# A nanobody against a C_GCAxxG_C_C family protein

The nanobody covered a mostly helical patch on a C_GCAxxG_C_C family protein from an Armatimonadota bacterium. The patch consisted of a short helical stretch, an adjoining loop, and a second helix that presented glutamates, alanines and an arginine. The target sequence may represent only one domain of the protein.

Target sequence: MPMSDLNAREIALTRFAEKFNCAEAVLLGLAEANGFKCGCIPRIATGFGGGFAGCGEVCGAVAGAVMALGLKFGRERADDLESKSLVSGKVQSLMDAFQEEFGSVLCVDLTGCVTRTPEGMAEAKARDLHNTFCPKFVAFAAEVTQKMIESE

Starting nanobody (VHH): QVQLAESGGGLVQAGGSLRLSCAASGRTSSLVRMGWFRQAPGKERDFVAGIDLLEDKTYYADSVKGRFTITRDNYKNTLYLQMDSLKPEDTAVYYCKGHPKALRRDENPLVWGQGTLVTVSS

All structures and binding outcomes described here came from computation, and none was measured. Residues were numbered sequentially along each chain, without an antibody numbering scheme.

In the starting model, the binder's CDR3 lay along the target's Val108 to Gly112. Binder Lys97 hydrogen-bonded to the backbone of Gly112 and formed a salt bridge with target Glu123. The binder's framework residues Phe37, Glu44, Arg45, Phe47 and Trp112 covered the second helix from Pro118 to Ala126, while its Arg33 and Tyr59 sat near the target's Arg127.

A script chose the substitutions. Each mutant was built on and compared with the baseline, meaning the best design up to that point, initially the starting nanobody.

## CDR3 and the binder residues around the target's Arg127

L103F, in CDR3, was predicted to be harmless, with no gain either. Neither the leucine nor the phenylalanine made a lasting contact with the target, so the larger aromatic side chain apparently had nothing to engage. The baseline kept Leu103.

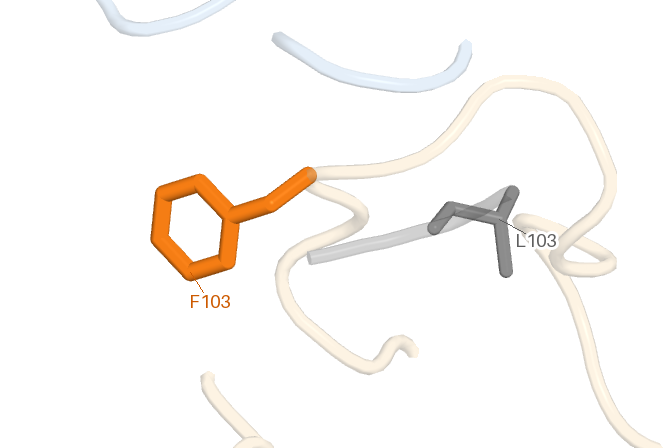
The L103F site, with the old binder laid onto the new pose and no target residue near enough to draw; close-ups show the old side chain in gray, the new one in orange and target residues in blue. Here and below, any dashes link polar atoms that lie close in one sampled model; the discussion ignores those that don't recur across predictions.

R33Q, in CDR1, was expected to hurt binding. The binder's Arg33 had donated a hydrogen bond to the backbone of target Leu110, although its positive charge lay close to that of target Arg127. Gln33 removed the repulsion and hydrogen-bonded to Arg127 instead, but the backbone bond disappeared, as did the contact between binder Trp112 and target Glu119. An exposed polar bond competes with water and may have been too little compensation. Arg33 stayed.

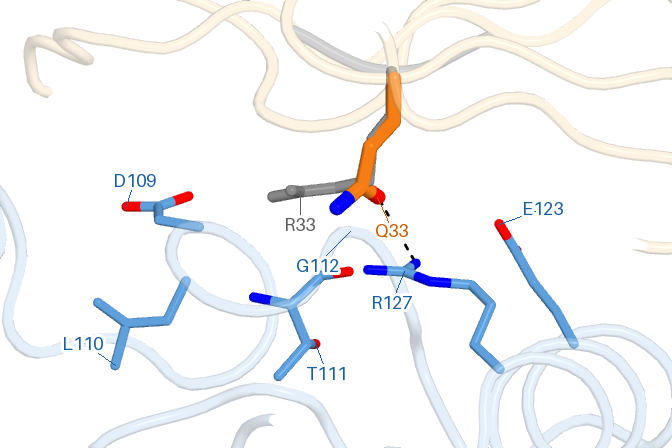
R33Q beside target Asp109 to Gly112, Glu123 and Arg127.

The combination R33Q/H99Y/L110T was predicted to be very harmful. The mutant could not be placed reliably on the target, so its contacts were unknown. In the baseline, CDR3 residue His99 had hydrogen-bonded to the backbone of target Asp109 and rested against Asp109 and Gly112, while binder Leu110 lay on Val108 and Gly112. A bulkier tyrosine and a shorter, more polar threonine could each have disturbed this fit, on top of the cost of R33Q. None of the three was kept.

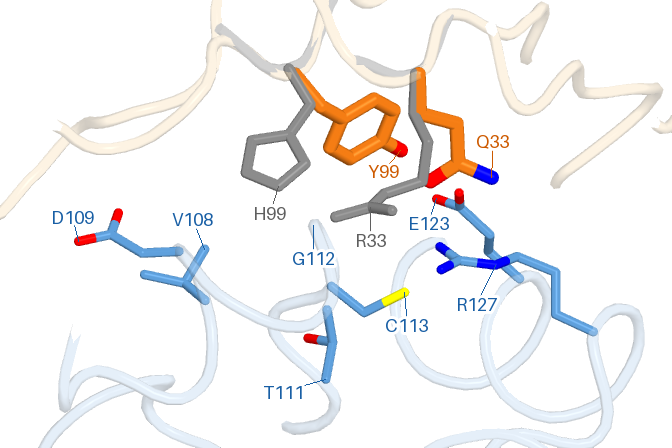
H99Y and R33Q, overlaid on the baseline pose, near target Val108, Asp109, Gly112, Glu123 and Arg127.

With R33Y, predicted binding was about unchanged. Tyr33 gave up the arginine's bond to the target's Leu110 backbone, but it lay against Glu123 and Arg127 and hydrogen-bonded to Glu123. Elsewhere, binder Tyr59, His99 and Pro109 picked up contacts with target Ala126, Thr111 and Asp109, respectively, while binder Trp112 lost Glu119. The gains and losses seemed to cancel, and the baseline stood.

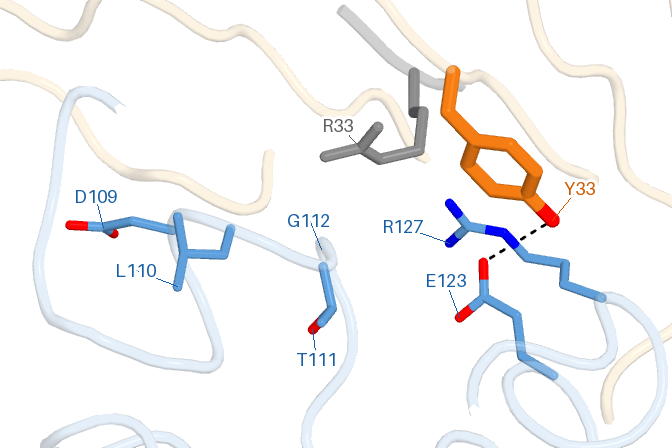
R33Y with target Asp109 to Gly112, Glu123 and Arg127.

Y59R, in CDR2, was expected to hurt a great deal. Tyr59 had rested against target Arg127, a good partner for an aromatic ring because of its long aliphatic stem and flat, positively charged tip. No dependable complex emerged with Arg59. The substitution removed the ring and put a positive charge beside another, and either could have contributed. Tyr59 was retained.

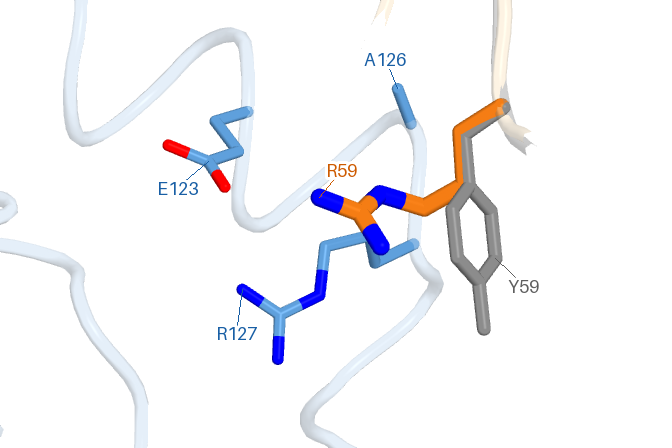
Y59R, overlaid on the baseline pose, next to target Glu123, Ala126 and Arg127.

For R33L/Y59T/L103Y, the prediction was strongly harmful, and the mutant was dropped. Leu33 touched target Arg127 in place of the old backbone bond, Thr59 touched Ala126 and Arg127, and Tyr103 remained out of contact, like the leucine before it. These contacts did not explain so large a decline. The loss of the ring at position 59 was one possible cause, but no substitution was isolated.

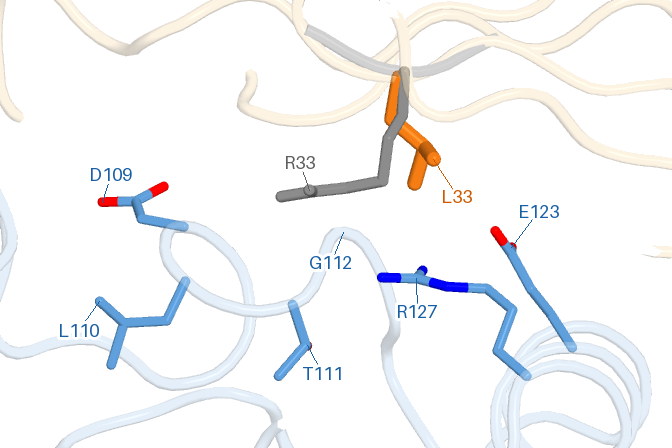
R33L among target Asp109 to Gly112, Glu123 and Arg127.

L103I was predicted to be harmless and of no benefit. Isoleucine, like leucine and phenylalanine, found no consistent partner on the target, which suggested that the shape of a hydrophobic side chain mattered little here. The baseline did not change.

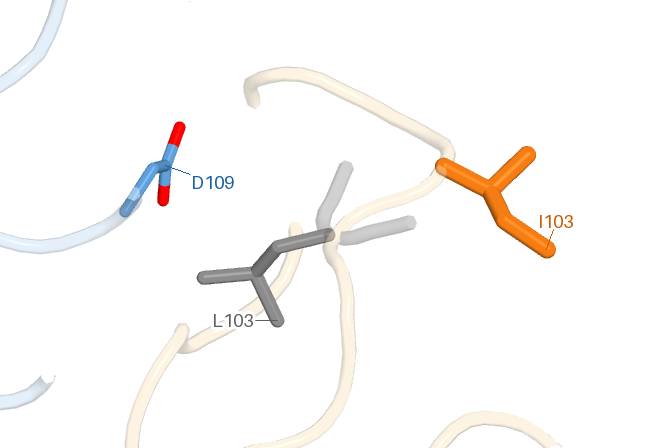
L103I and target Asp109.

R33K/Y59D/K97R was expected to hurt severely. The model gave no trustworthy arrangement of the two proteins. Lys33 preserved the positive charge near target Arg127 with a shorter reach, and Asp59 removed the aromatic ring. Arg97 kept the charge of Lys97, but its broader tip may not have suited a site that bridged the target's Gly112 backbone and Glu123. The effects could not be separated, and all three were discarded.

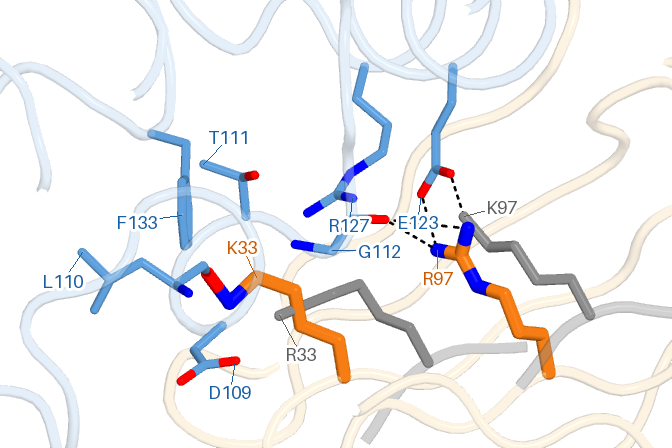
R33K and K97R with target Asp109 to Gly112, Glu123, Arg127 and Phe133.

A large predicted harm also came with R33A/Y59D/L103V, whose position on the target was left uncertain. Ala33 was too short to reproduce the arginine's backbone bond, and Asp59 offered little surface to cover target Arg127. These were likelier causes than Val103, since the leucine it replaced had not been part of the interface. The mutant was set aside.

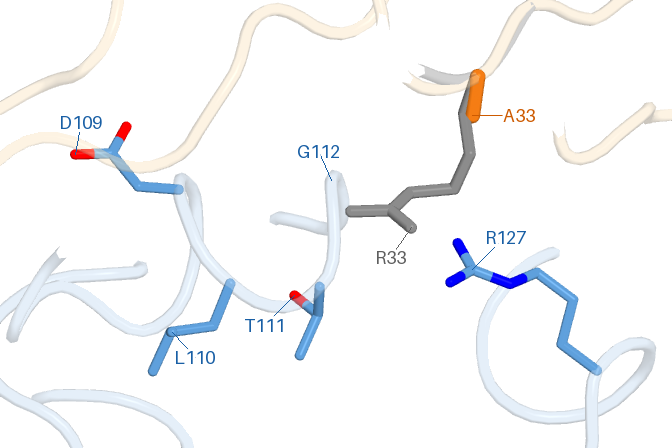
R33A, overlaid on the baseline pose, near target Asp109 to Gly112 and Arg127.

Y59H/L103Y/P109D was predicted to be highly harmful. His59 still lay against target Arg127, although with a smaller, more polar ring, and Tyr103 only grazed target Gln99 and Gly103. In CDR3, the binder's Pro109 had been in contact with target Val108, and the aspartate replacing it lost that contact. Trading a rigid, nonpolar residue for a charged one could have loosened the loop, but its share of the harm was unknown. The starting design remained the baseline.

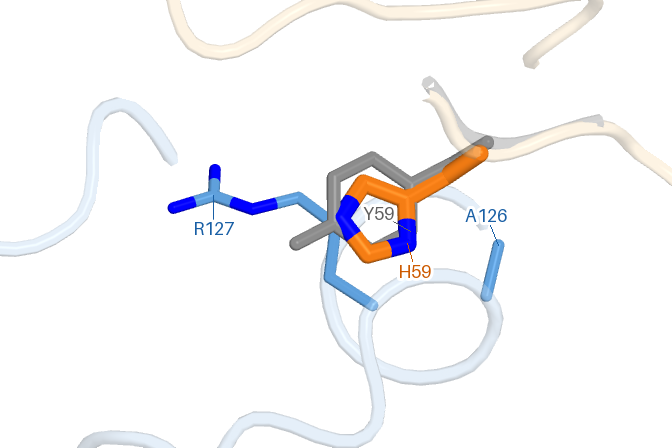
Y59H beside target Ala126 and Arg127.

R33F was expected to help. Phe33 gave up the bond to the target's Leu110 backbone, but replaced the like-charge pairing with a ring lying against Arg127, plausibly a cation–π interaction. Binder His99 gained a contact with target Thr111, and binder Pro109 gained one with target Asp109.

Removing the charge was evidently not sufficient, since glutamine had done so and fared worse. Nor was any ring sufficient, since tyrosine had only broken even. Its hydroxyl may have carried a desolvation cost or shifted the ring, though the contacts did not settle this. The R33F mutant became the baseline.

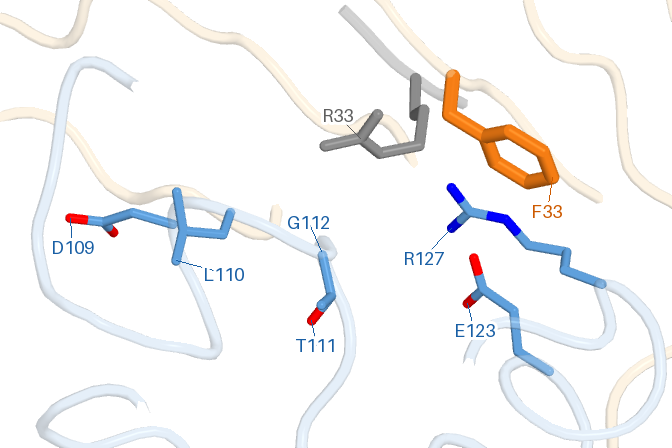
R33F facing target Asp109 to Gly112, Glu123 and Arg127.

On this baseline, Y59E was predicted to be very harmful. Glutamate might in principle have paired with target Arg127, yet the mutant yielded no credible bound structure. Both a positive and a negative replacement had now done badly as single substitutions, suggesting that the site depended on the tyrosine's broad, uncharged surface more than on charge pairing. Tyr59 stayed.

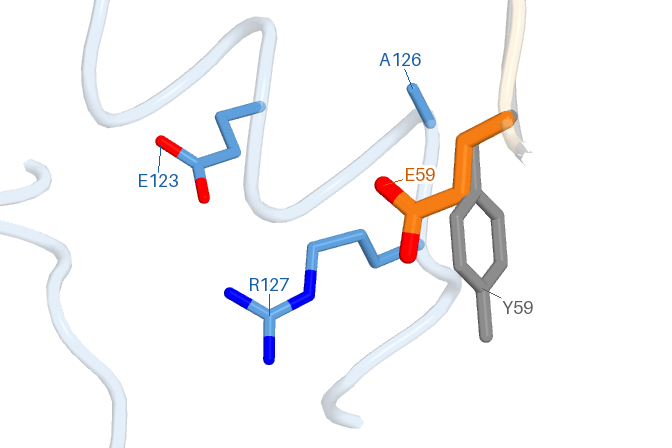
Y59E, overlaid on the baseline pose, with target Glu123, Ala126 and Arg127.

## CDR3 along the target's Leu106 to Gly112

L110A was expected to hurt badly. The binder's Leu110 had covered target Val108 and Gly112, where glycine's lack of a side chain allows a close approach to the backbone. With alanine, no binding mode could be assigned with confidence. Because this was a single substitution, it pointed to the leucine's hydrophobic bulk as an important support for the interface. Leu110 was kept.

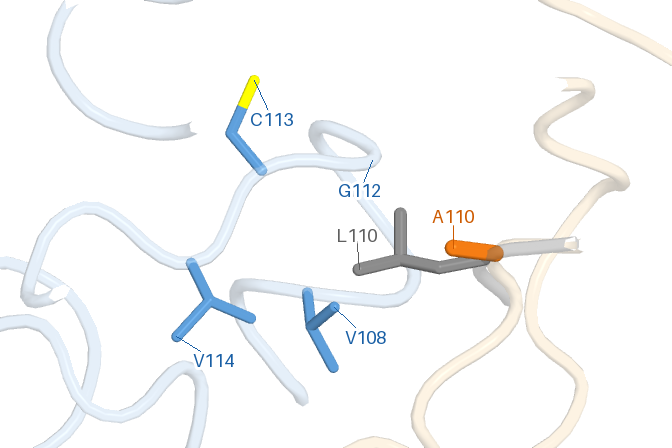
L110A, overlaid on the baseline pose, near target Val108, Gly112, Cys113 and Val114.

Together, L54A/A102R/N108P were predicted to be helpful. In CDR3, Ala102 had made no sustained contact, whereas Arg102 reached target Asp109, lay against it and formed a salt bridge. Binder positions 54, in CDR2, and 108, in CDR3, stayed clear of the target before and after. The contacts of binder His99 with target Thr111 and of binder Pro109 with target Asp109 were lost.

The salt bridge was the most visible explanation, but Pro108 might also have stiffened the loop, and no substitution was tested alone. All three joined Phe33 in the new baseline.

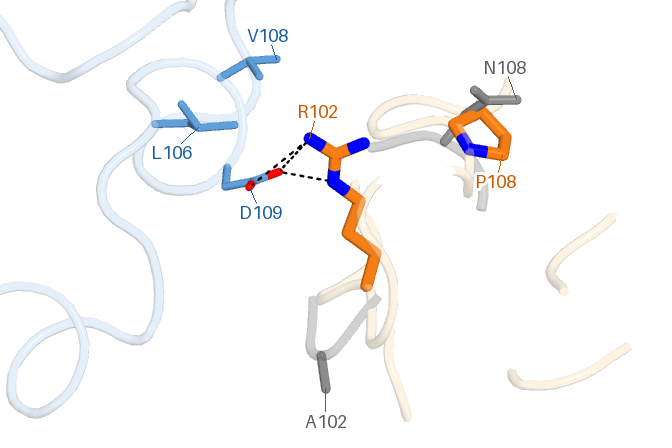
A102R and N108P, with the old binder laid onto the new pose, near target Leu106, Val108 and Asp109.

H99Q/R105W/L110H, all in CDR3, was expected to hurt greatly, and its placement on the target was unresolved. In the baseline, His99 had bonded to the target's Asp109 backbone and touched Gly112, Arg105 had only brushed target Leu106, and binder Leu110 had covered Val108 and Gly112. A polar histidine in place of that leucine was a reasonable suspect, given the L110A result, but the flexible Gln99 or bulky Trp105 could also have contributed. The baseline was retained.

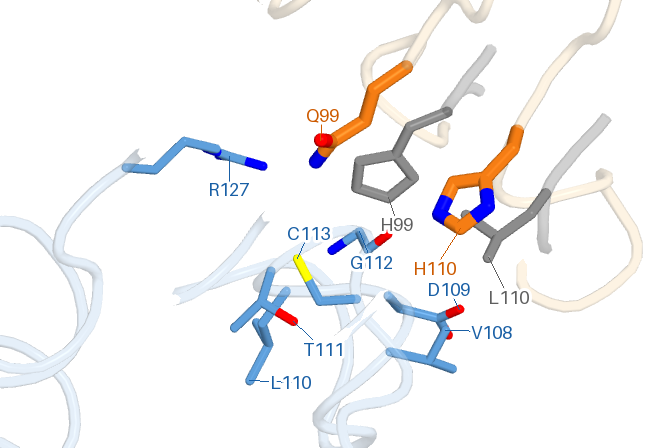
H99Q and L110H with target Val108 to Cys113 and Arg127.

## The interface as a whole

The best design carried R33F/L54A/A102R/N108P. It was predicted to bind far better than the starting nanobody, and its interface was modelled with confidence.

Final sequence: QVQLAESGGGLVQAGGSLRLSCAASGRTSSLVFMGWFRQAPGKERDFVAGIDLAEDKTYYADSVKGRFTITRDNYKNTLYLQMDSLKPEDTAVYYCKGHPKRLRRDEPPLVWGQGTLVTVSS

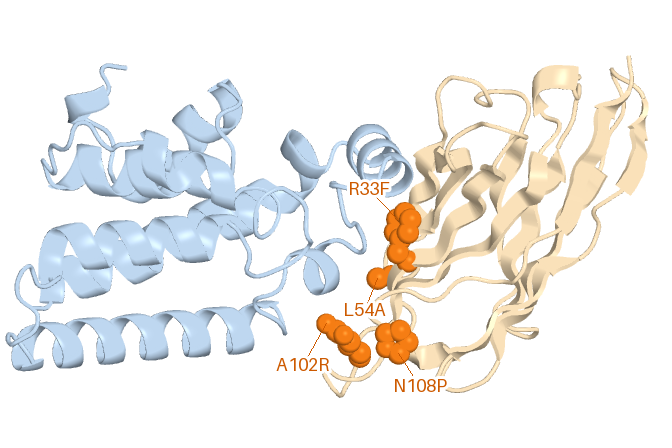
The final complex, with the target in pale blue, the binder in pale orange and the side chains that differ from the start as orange spheres.

Around the target's Arg127, the predictions favored aromatic side chains at binder positions 33 and 59. Phenylalanine did best at 33, where tyrosine matched the original arginine and glutamine fell below it. At 59, every mutant lacking tyrosine did much worse, and the single substitutions argued against either charge.

Along the target's Val108 to Gly112, the predictions favored a substantial hydrophobic residue, leucine, at binder position 110. They were also consistent with keeping His99 for its backbone hydrogen bond, Pro109 against Val108, and Lys97 between Gly112 and Glu123, although these were changed only in combinations. Arg102, opposite target Asp109, was favored in company with Ala54 and Pro108. Hydrophobic swaps at binder position 103 made little difference, and the framework contacts of Phe37, Glu44, Arg45 and Phe47 with the second helix were never varied.

Overall, the models favored a binder that covered the target's Arg127 with rings and offered positive charges to Asp109 and Glu123, while avoiding a charge at position 59 or a small side chain at position 110.